Reading an antibody interface on an SCP-2 protein

A methionine projects from a helix at the heart of this site, its flexible, oily side chain accompanied by other methionines and bordered by lysines. It belongs to the target, an SCP-2 sterol transfer family protein from Pseudomonadota. The binder is an antibody Fv, with residues numbered sequentially along each chain rather than by an antibody convention.

Target sequence: MSEFIQKIVTGINGKIDGVDMSKSIALNIKDEGFIIIDDQGARAEEAEADCTISCSAKTFKGLVDGSVNPMTAVMMGKIKIGGDKMVAMNLGKIFG

Starting design: VH: QITLKESGPTLVKPTQTLTLTCTFSGFSLSAAELFISWIRQPPGKALEWLASITANNKKHYNPSLKSRLTVTKDTSKNQVVLTMTNMDPVDTATYYCARGFRGRFDYWGQGTLVTVSS VL: DIQMTQSPSSLSTSVGDRVTITCRASQDIEDLLAWYQQKPGKAPKLLIYDATTLQSGVASRFSGSGSGTDFTFTISSLQPEDVATYFCQQKYDHPITFGQGTKLEIK

The predicted pose of the binder on its target:
Amino acid sequence: MSEFIQKIVTGINGKIDGVDMSKSIALNIKDEGFIIIDDQGARAEEAEADCTISCSAKTFKGLVDGSVNPMTAVMMGKIKIGGDKMVAMNLGKIFG
Amino acid sequence: QITLKESGPTLVKPTQTLTLTCTFSGFSLSAAELFISWIRQPPGKALEWLASITANNKKHYNPSLKSRLTVTKDTSKNQVVLTMTNMDPVDTATYYCARGFRGRFDYWGQGTLVTVSS
Amino acid sequence: DIQMTQSPSSLSTSVGDRVTITCRASQDIEDLLAWYQQKPGKAPKLLIYDATTLQSGVASRFSGSGSGTDFTFTISSLQPEDVATYFCQQKYDHPITFGQGTKLEIK
Repeated sequence: MSEFIQKIVTGINGKIDGVDMSKSIALNIKDEGFIIIDDQGARAEEAEADCTISCSAKTFKGLVDGSVNPMTAVMMGKIKIGGDKMVAMNLGKIFG
Repeated sequence: QITLKESGPTLVKPTQTLTLTCTFSGFSLSAAELFISWIRQPPGKALEWLASITANNKKHYNPSLKSRLTVTKDTSKNQVVLTMTNMDPVDTATYYCARGFRGRFDYWGQGTLVTVSS
Repeated sequence: DIQMTQSPSSLSTSVGDRVTITCRASQDIEDLLAWYQQKPGKAPKLLIYDATTLQSGVASRFSGSGSGTDFTFTISSLQPEDVATYFCQQKYDHPITFGQGTKLEIK
């Protein structure tokens, strides 16, 4: 597990309280690894999920620090969303 | 059966405002990943992206031209309108409207040549 | 702005030959690059997106490769109908920018 993935998992778990995780989110961070987020929290694991979000490490860092606009990133193809796209809004609440 | 078509004047004088209409059919501008863009091509030169408008009415402009450009839409008519102020002979180009999906342009209009000359 | 530089600017070759065109981005654009074909007097046609993915309905002799800053477009066996200008386009950041084009002709 990369230091990058470990930092994300720790950060998500510190912010997940109060967010509805009844449906799961899988993060696929290109060349870094996979994260599953569900009602048991975030962990470094490749798993099937209700919503899949794929992007580069660069794009993900920009989403977290606010330098990348989520809607622009979707429009530009920097973020690929699969499955239940309404569930992806819960990830926005975590970064919020 | 997806089509886009540019309409508007083909000759404008310097300093005039250009208004072009893109009329499209075979799809609705309704999904968040879809947008309509205006892209121009001076004769023999590279394509230049001008502006985009999304289903959610988000607008993006080429920064070098932003003060001169306005893009709007009328969803009920399947139309997107570009306005470009203070036209100059260097703005002579073929103007295209194109459908964007996730940052790529999968359908294009035939283009309309706009000549700026006194 | 992200500059896209194509090489060569023009190319003349024979039917059946392998054609290679390169595109270089002024910064890392990941795989967020598309290739277009434009015939004289016509609008561009999307051939390849995300550097390597062939657009639906496009002939399999067209392919793309690369990531980061260096990208390659290939026609495995040139056909007469492939005479056109080819452009790359980045979608990594605004403004969306295009390469200056490579004019492909048949000897």

Every structure and ranking here reflects how a predictive model sees the interface, and none comes from an experiment.

At the start, heavy Phe35, Thr54 and His60 gather around target Met75, while light Lys91, His94 and Ile96 rest against target Met76. Each variant is compared with the parent, meaning the best design up to that point.

Q: Light Asp50, in CDR-L2, has no steady contact with the target. What does light Asp50Trp do?

A: The variant ranks lower, and the model cannot place it on the target with confidence. Direct contacts do not explain this, though the lost charge or the added bulk could matter. The parent stays.

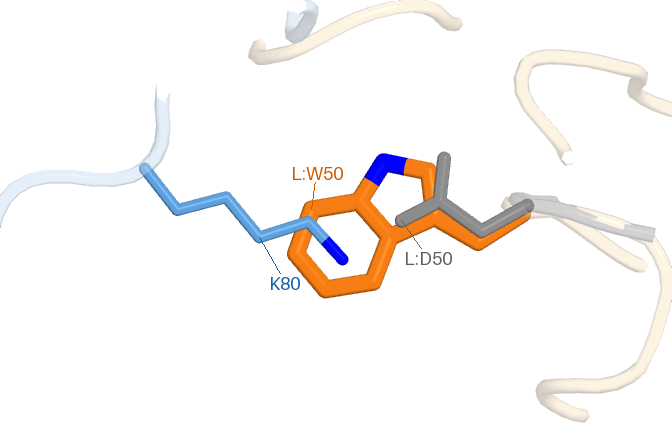
Light Asp50Trp is overlaid on the parent's pose near target Lys80, with the old side chain gray, the new one orange and the target's residues blue. Dashes in these pictures mark polar contacts in a single prediction; the text follows the consensus of the predictions, so the two can differ.

Q: Heavy Glu33, in CDR-H1, forms a salt bridge with target Lys85. How does heavy Glu33Gln fare?

A: It ranks lower, with no reliable binding arrangement. Glutamine has nearly the shape of glutamate but is neutral, which suggests that the charge is what counts here.

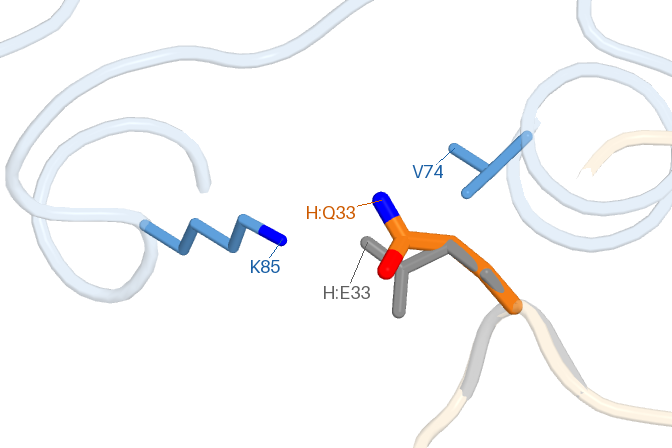
Heavy Glu33Gln is shown in the parent's pose with target Val74 and Lys85.

Q: Heavy Glu33Lys/light His94Tyr changes both the partner of target Lys85 and a CDR-L3 residue lying against target Met76. What follows?

A: The pair ranks lower, and its placement is uncertain. A lysine facing target Lys85 would probably be repelled, but the effect of the larger ring at light 94 cannot be separated out.

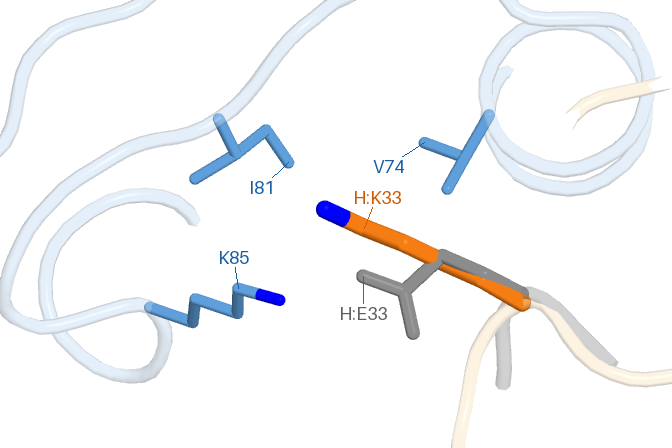
Heavy Glu33Lys is overlaid on the parent's pose beside target Val74, Ile81 and Lys85.

Q: Light Glu30, in CDR-L1, hydrogen bonds to target Ser56, while heavy Glu33 pairs with target Lys85. Where does heavy Glu33Val/light Glu30Tyr land?

A: It ranks lower than the parent and yields no dependable complex. Two acids disappear opposite a lysine-rich surface, and either loss could be responsible.

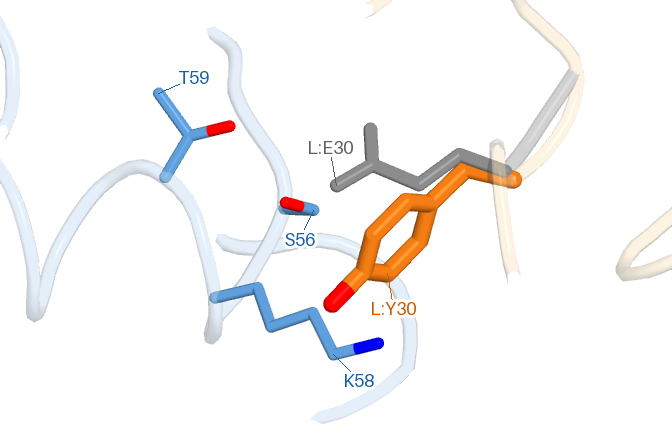
Light Glu30Tyr appears in the parent's pose with target Ser56, Lys58 and Thr59.

Q: Heavy Asn56, in CDR-H2, only grazes target Met71. What comes of heavy Asn56Val?

A: The ranking is lower, and the model settles on no clear pose. So faint a contact explains little. Perhaps the branched valine suits the loop's shape less well than asparagine does.

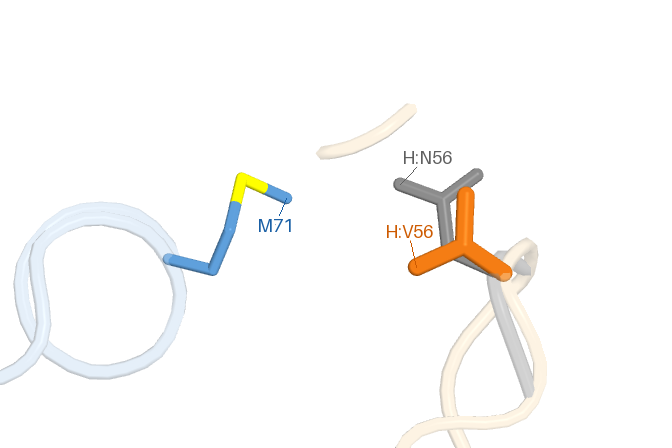
Heavy Asn56Val is laid onto the parent's pose next to target Met71.

Q: Heavy His60, in CDR-H2, hydrogen bonds to target Thr72 and leans on target Met75. What is the effect of heavy His60Asp?

A: This variant ranks far higher and becomes the parent. The aspartate merely brushes target Met75, and light Lys91 loses its packing against target Met76, so the contacts do not account for the gain. Extra negative charge may suit this site, or the histidine may have been an awkward fit.

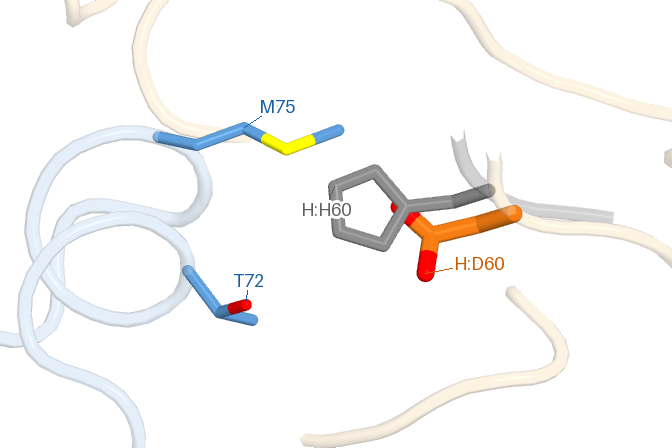
Heavy His60Asp is shown with target Thr72 and Met75.

Q: In this parent, light Asp50 lies just within reach of target Lys80. How does light Asp50Asn compare?

A: It ranks far lower, without a trustworthy pose. Asparagine keeps the size and removes the charge, so the acid probably contributes an attraction that needs no close contact.

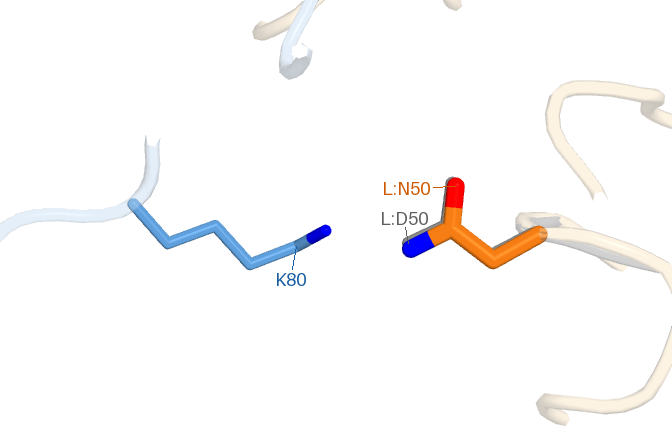
Light Asp50Asn is overlaid on the parent's pose near target Lys80.

Q: Heavy Gly103, in CDR-H3, shares a backbone-to-backbone hydrogen bond with target Met75, and light Leu32, in CDR-L1, rests on target Lys78. What happens with heavy Gly103Ile/light Leu32Glu?

A: The result ranks far lower and cannot be placed reliably. Glycine lets two backbones approach closely, and isoleucine may obstruct that. Losing leucine's nonpolar contact with the lysine could also contribute.

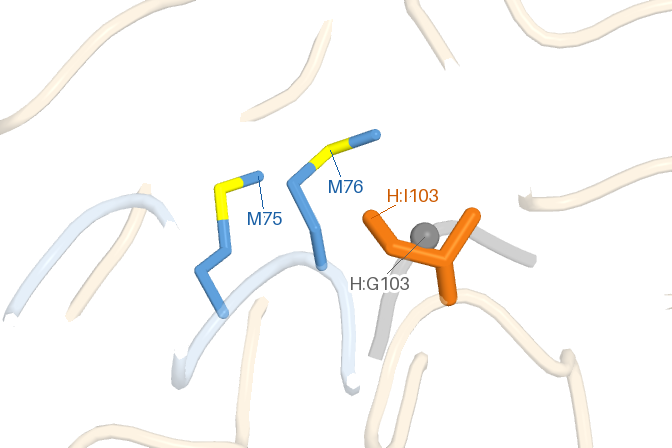
Heavy Gly103Ile is drawn with target Met75 and Met76.

Q: Heavy Ser52, in CDR-H2, skims target Met75, the residue whose backbone bonds to heavy Gly103. What about heavy Ser52Trp/Gly103Trp?

A: It ranks far lower, leaving the arrangement unresolved. Two large rings plausibly crowd the space that receives target Met75, although neither can be blamed individually.

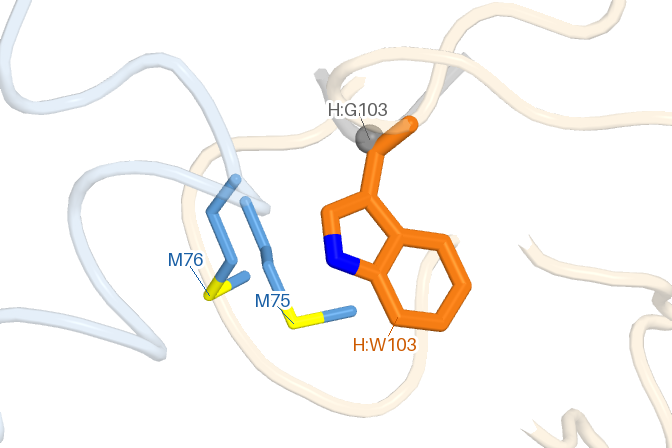
Heavy Gly103Trp is shown beside target Met75 and Met76.

Q: Heavy Thr54, in CDR-H2, sits against target Met75. How does the design respond to heavy Thr54Ala?

A: Its rank is about the same, and the parent keeps threonine. Alanine makes only glancing contact with the methionine, so this piece of the packing seems dispensable.

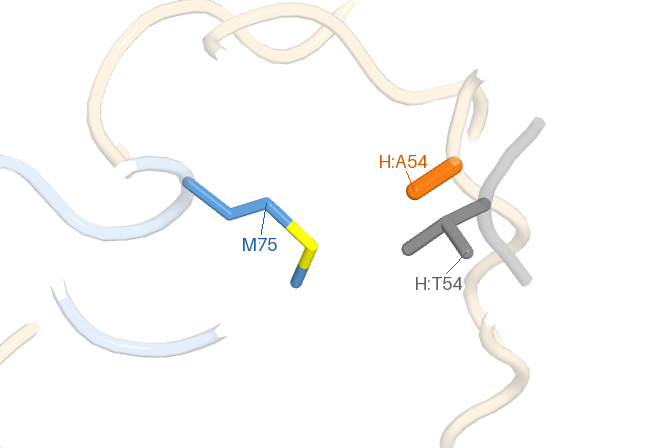
Heavy Thr54Ala is drawn next to target Met75.

Q: Light Asp50Glu lengthens the acid that just reaches target Lys80. Where does it rank?

A: It comes out roughly level and is not carried forward. Glutamate forms a salt bridge with target Lys80, yet brings no clear advantage. Set beside the asparagine result, this suggests that having the charge matters more than closing the gap.

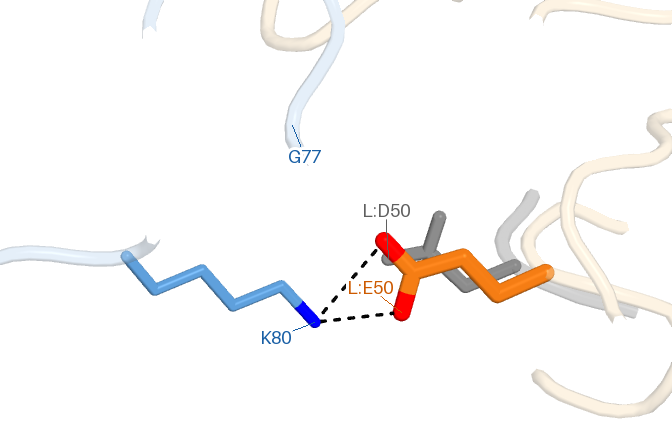
Light Asp50Glu is shown with target Gly77 and Lys80.

Q: Light Asp50Trp returns, now in the parent carrying heavy Asp60, where light Asp50 grazes target Lys80. What is the outcome in this setting?

A: The variant ranks far lower and has no convincing pose. Both neutral replacements at light 50 fall behind while the acidic one holds level, which again points to charge.

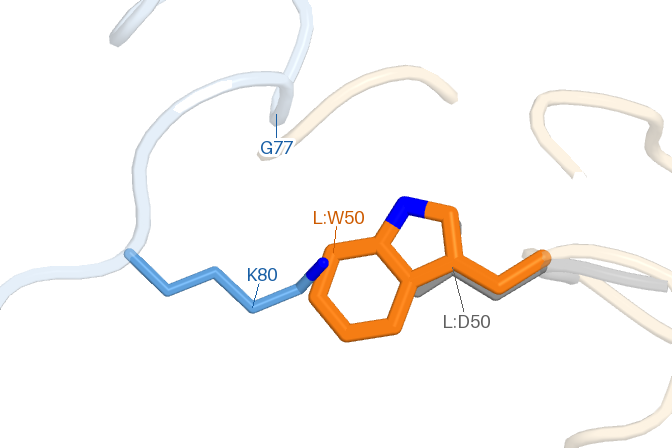
Light Asp50Trp is laid onto the parent's pose with target Gly77 and Lys80.

Q: Heavy Glu33 now touches target Val74 as well as bridging to target Lys85. What does heavy Glu33Val do by itself?

A: It ranks far lower, and the model is unsure where the antibody sits. Valine might offer nonpolar contact to target Val74, but that apparently cannot stand in for the salt bridge.

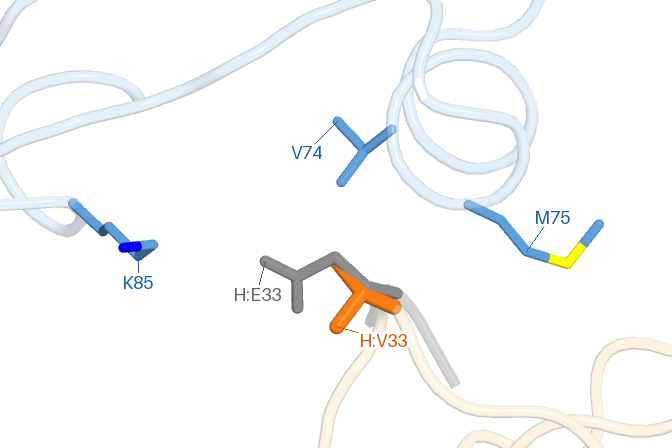
Heavy Glu33Val is drawn among target Val74, Met75 and Lys85.

Q: Light Tyr92, in CDR-L3, hydrogen bonds to target Lys58 and meets target Lys78 through packing and a backbone hydrogen bond. Heavy Gly103 bonds to the backbone of target Met75. How does heavy Gly103Asp/light Tyr92Lys fare?

A: The combination ranks far lower, with no well-defined complex. It adds a side chain at a close backbone approach and a positive charge near two target lysines. Either could be the cause.

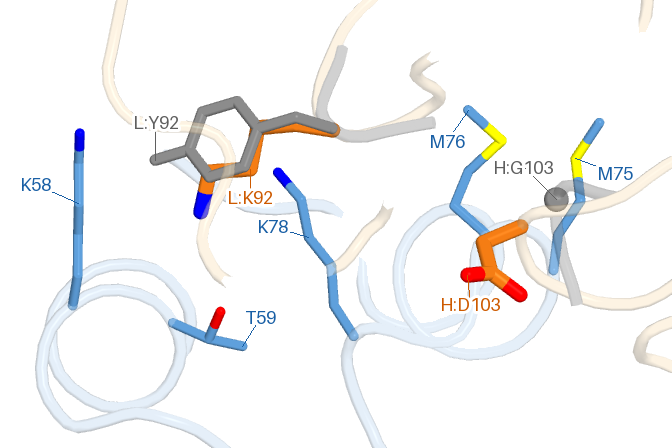
Heavy Gly103Asp/light Tyr92Lys is overlaid on the parent's pose with target Lys58, Met75, Met76 and Lys78.

Q: Light Tyr92Ala puts a methyl group in place of the aromatic side chain beside target Lys58 and Lys78. Which way does the ranking go, if it moves?

A: The variant ranks higher and takes over as parent, retaining heavy Asp60. Alanine keeps the backbone hydrogen bond to target Lys78. Meanwhile target Lys58 gains a backbone hydrogen bond with light Asp28 and packing from light Glu30. Removing the ring may let CDR-L1 settle closer around that lysine.

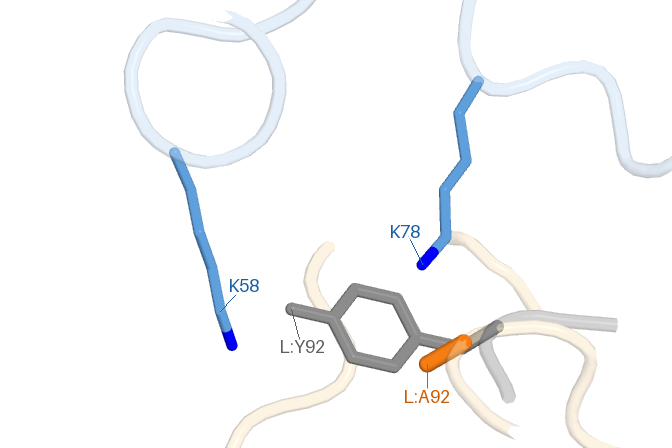
Light Tyr92Ala is shown with target Lys58 and Lys78.

Q: Heavy Glu33 still pairs with target Lys85. What results from heavy Glu33Leu?

A: It ranks far lower. Leucine nestles against target Val74, and heavy Arg102 gains a hydrogen bond to the backbone of target Ile79, but the salt bridge is gone. As with glutamine and valine, the missing negative charge is the likeliest explanation.

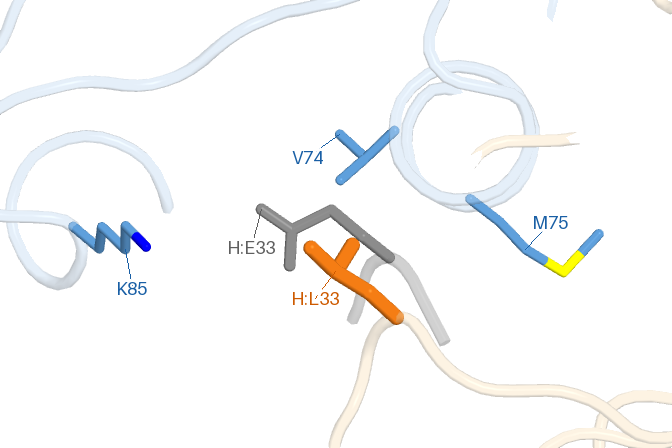
Heavy Glu33Leu is drawn with target Val74, Met75 and Lys85.

Q: In CDR-L1, light Asp31 makes a salt bridge with target Lys30, and light Leu32 lies against target Lys78. What does light Asp31Thr/Leu32Val bring?

A: A far lower rank, and no secure placement. Threonine cannot supply the charge and valine has a shorter reach, so both lysine contacts may suffer, in unknown proportion.

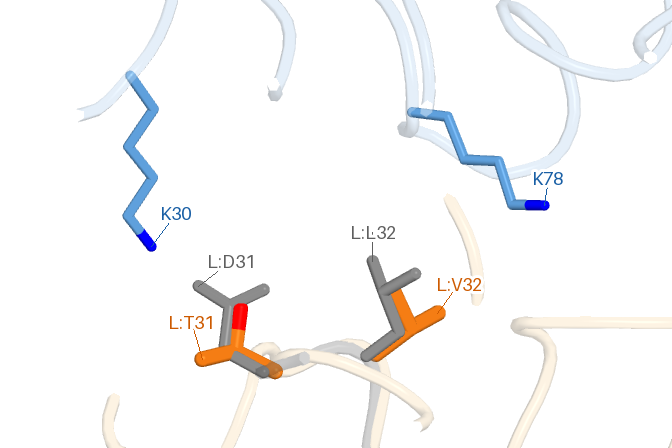
Light Asp31Thr/Leu32Val appears in the parent's pose with target Lys30 and Lys78.

Q: Heavy Asp60 scarcely reaches target Met75, and light Ala92 has a backbone hydrogen bond with target Lys78. How does heavy Asp60Tyr/light Ala92Asp compare?

A: It ranks higher, and both replacements are kept. Heavy Tyr60 hydrogen bonds to target Thr72 and lies against both it and target Met75, while heavy Lys58 loses its own hydrogen bond to that threonine. Light Asp92 preserves the backbone bond and adds salt bridges to target Lys58 and Lys78. A ring beside methionine and an acid between lysines are both plausible gains, but they arrive together and neither can take the credit alone.

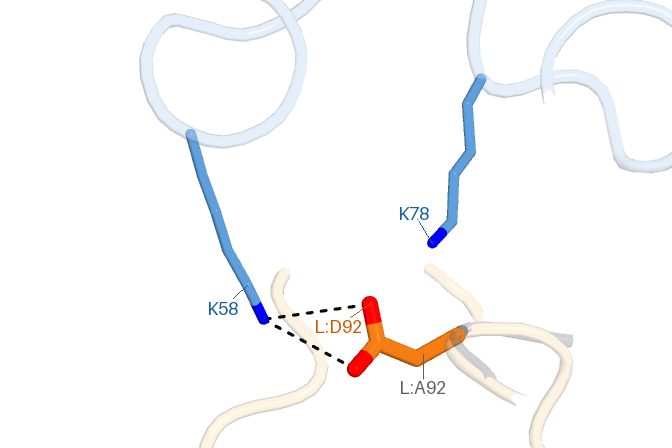
Light Ala92Asp is shown with target Lys58 and Lys78.

That variant is the best design overall, and its sequence is: VH: QITLKESGPTLVKPTQTLTLTCTFSGFSLSAAELFISWIRQPPGKALEWLASITANNKKYYNPSLKSRLTVTKDTSKNQVVLTMTNMDPVDTATYYCARGFRGRFDYWGQGTLVTVSS VL: DIQMTQSPSSLSTSVGDRVTITCRASQDIEDLLAWYQQKPGKAPKLLIYDATTLQSGVASRFSGSGSGTDFTFTISSLQPEDVATYFCQQKDDHPITFGQGTKLEIK

It differs from the start by heavy His60Tyr/light Tyr92Asp, ranks far higher, and has a confidently predicted interface.

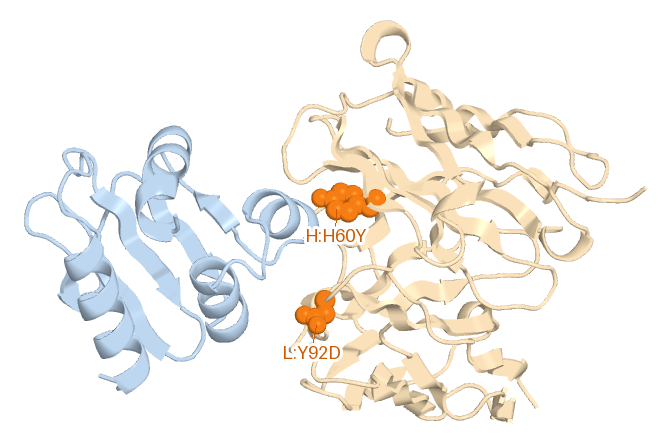
The whole final complex is shown with the target pale blue, the binder pale orange and the side chains that differ from the start as orange spheres.

For this target, the predictions favor a binder that fits closely around the methionines and meets the surrounding lysines with acids. In the center, heavy Phe35 and Tyr60 lie against target Met75, and light His94 and Ile96 against target Met76. Heavy Arg102 and Gly103 hold the backbone of target Met75. Glycine is the prudent choice at heavy 103, since every variant replacing it ranks far lower, though each also carries another replacement. Heavy 54 accepts threonine or alanine. At heavy 60, aspartate outranks histidine, and tyrosine is supported only in company with light Asp92.

At the rim, the clearest predicted preferences are glutamate at heavy 33, facing target Lys85, and either acid at light 50, near target Lys80. Light Asp31 and Leu32, which meet target Lys30 and Lys78, are worth keeping as a pair. Light 92 does better with alanine than with tyrosine, and the top design places an aspartate there, between target Lys58 and Lys78. The predictions argue against neutralizing the acids at heavy 33 and light 50, even in exchange for new packing, and against valine at heavy 56. With less certainty, they also discourage placing new lysines opposite the target's own or adding bulk at heavy 52 and 103, close to target Met75.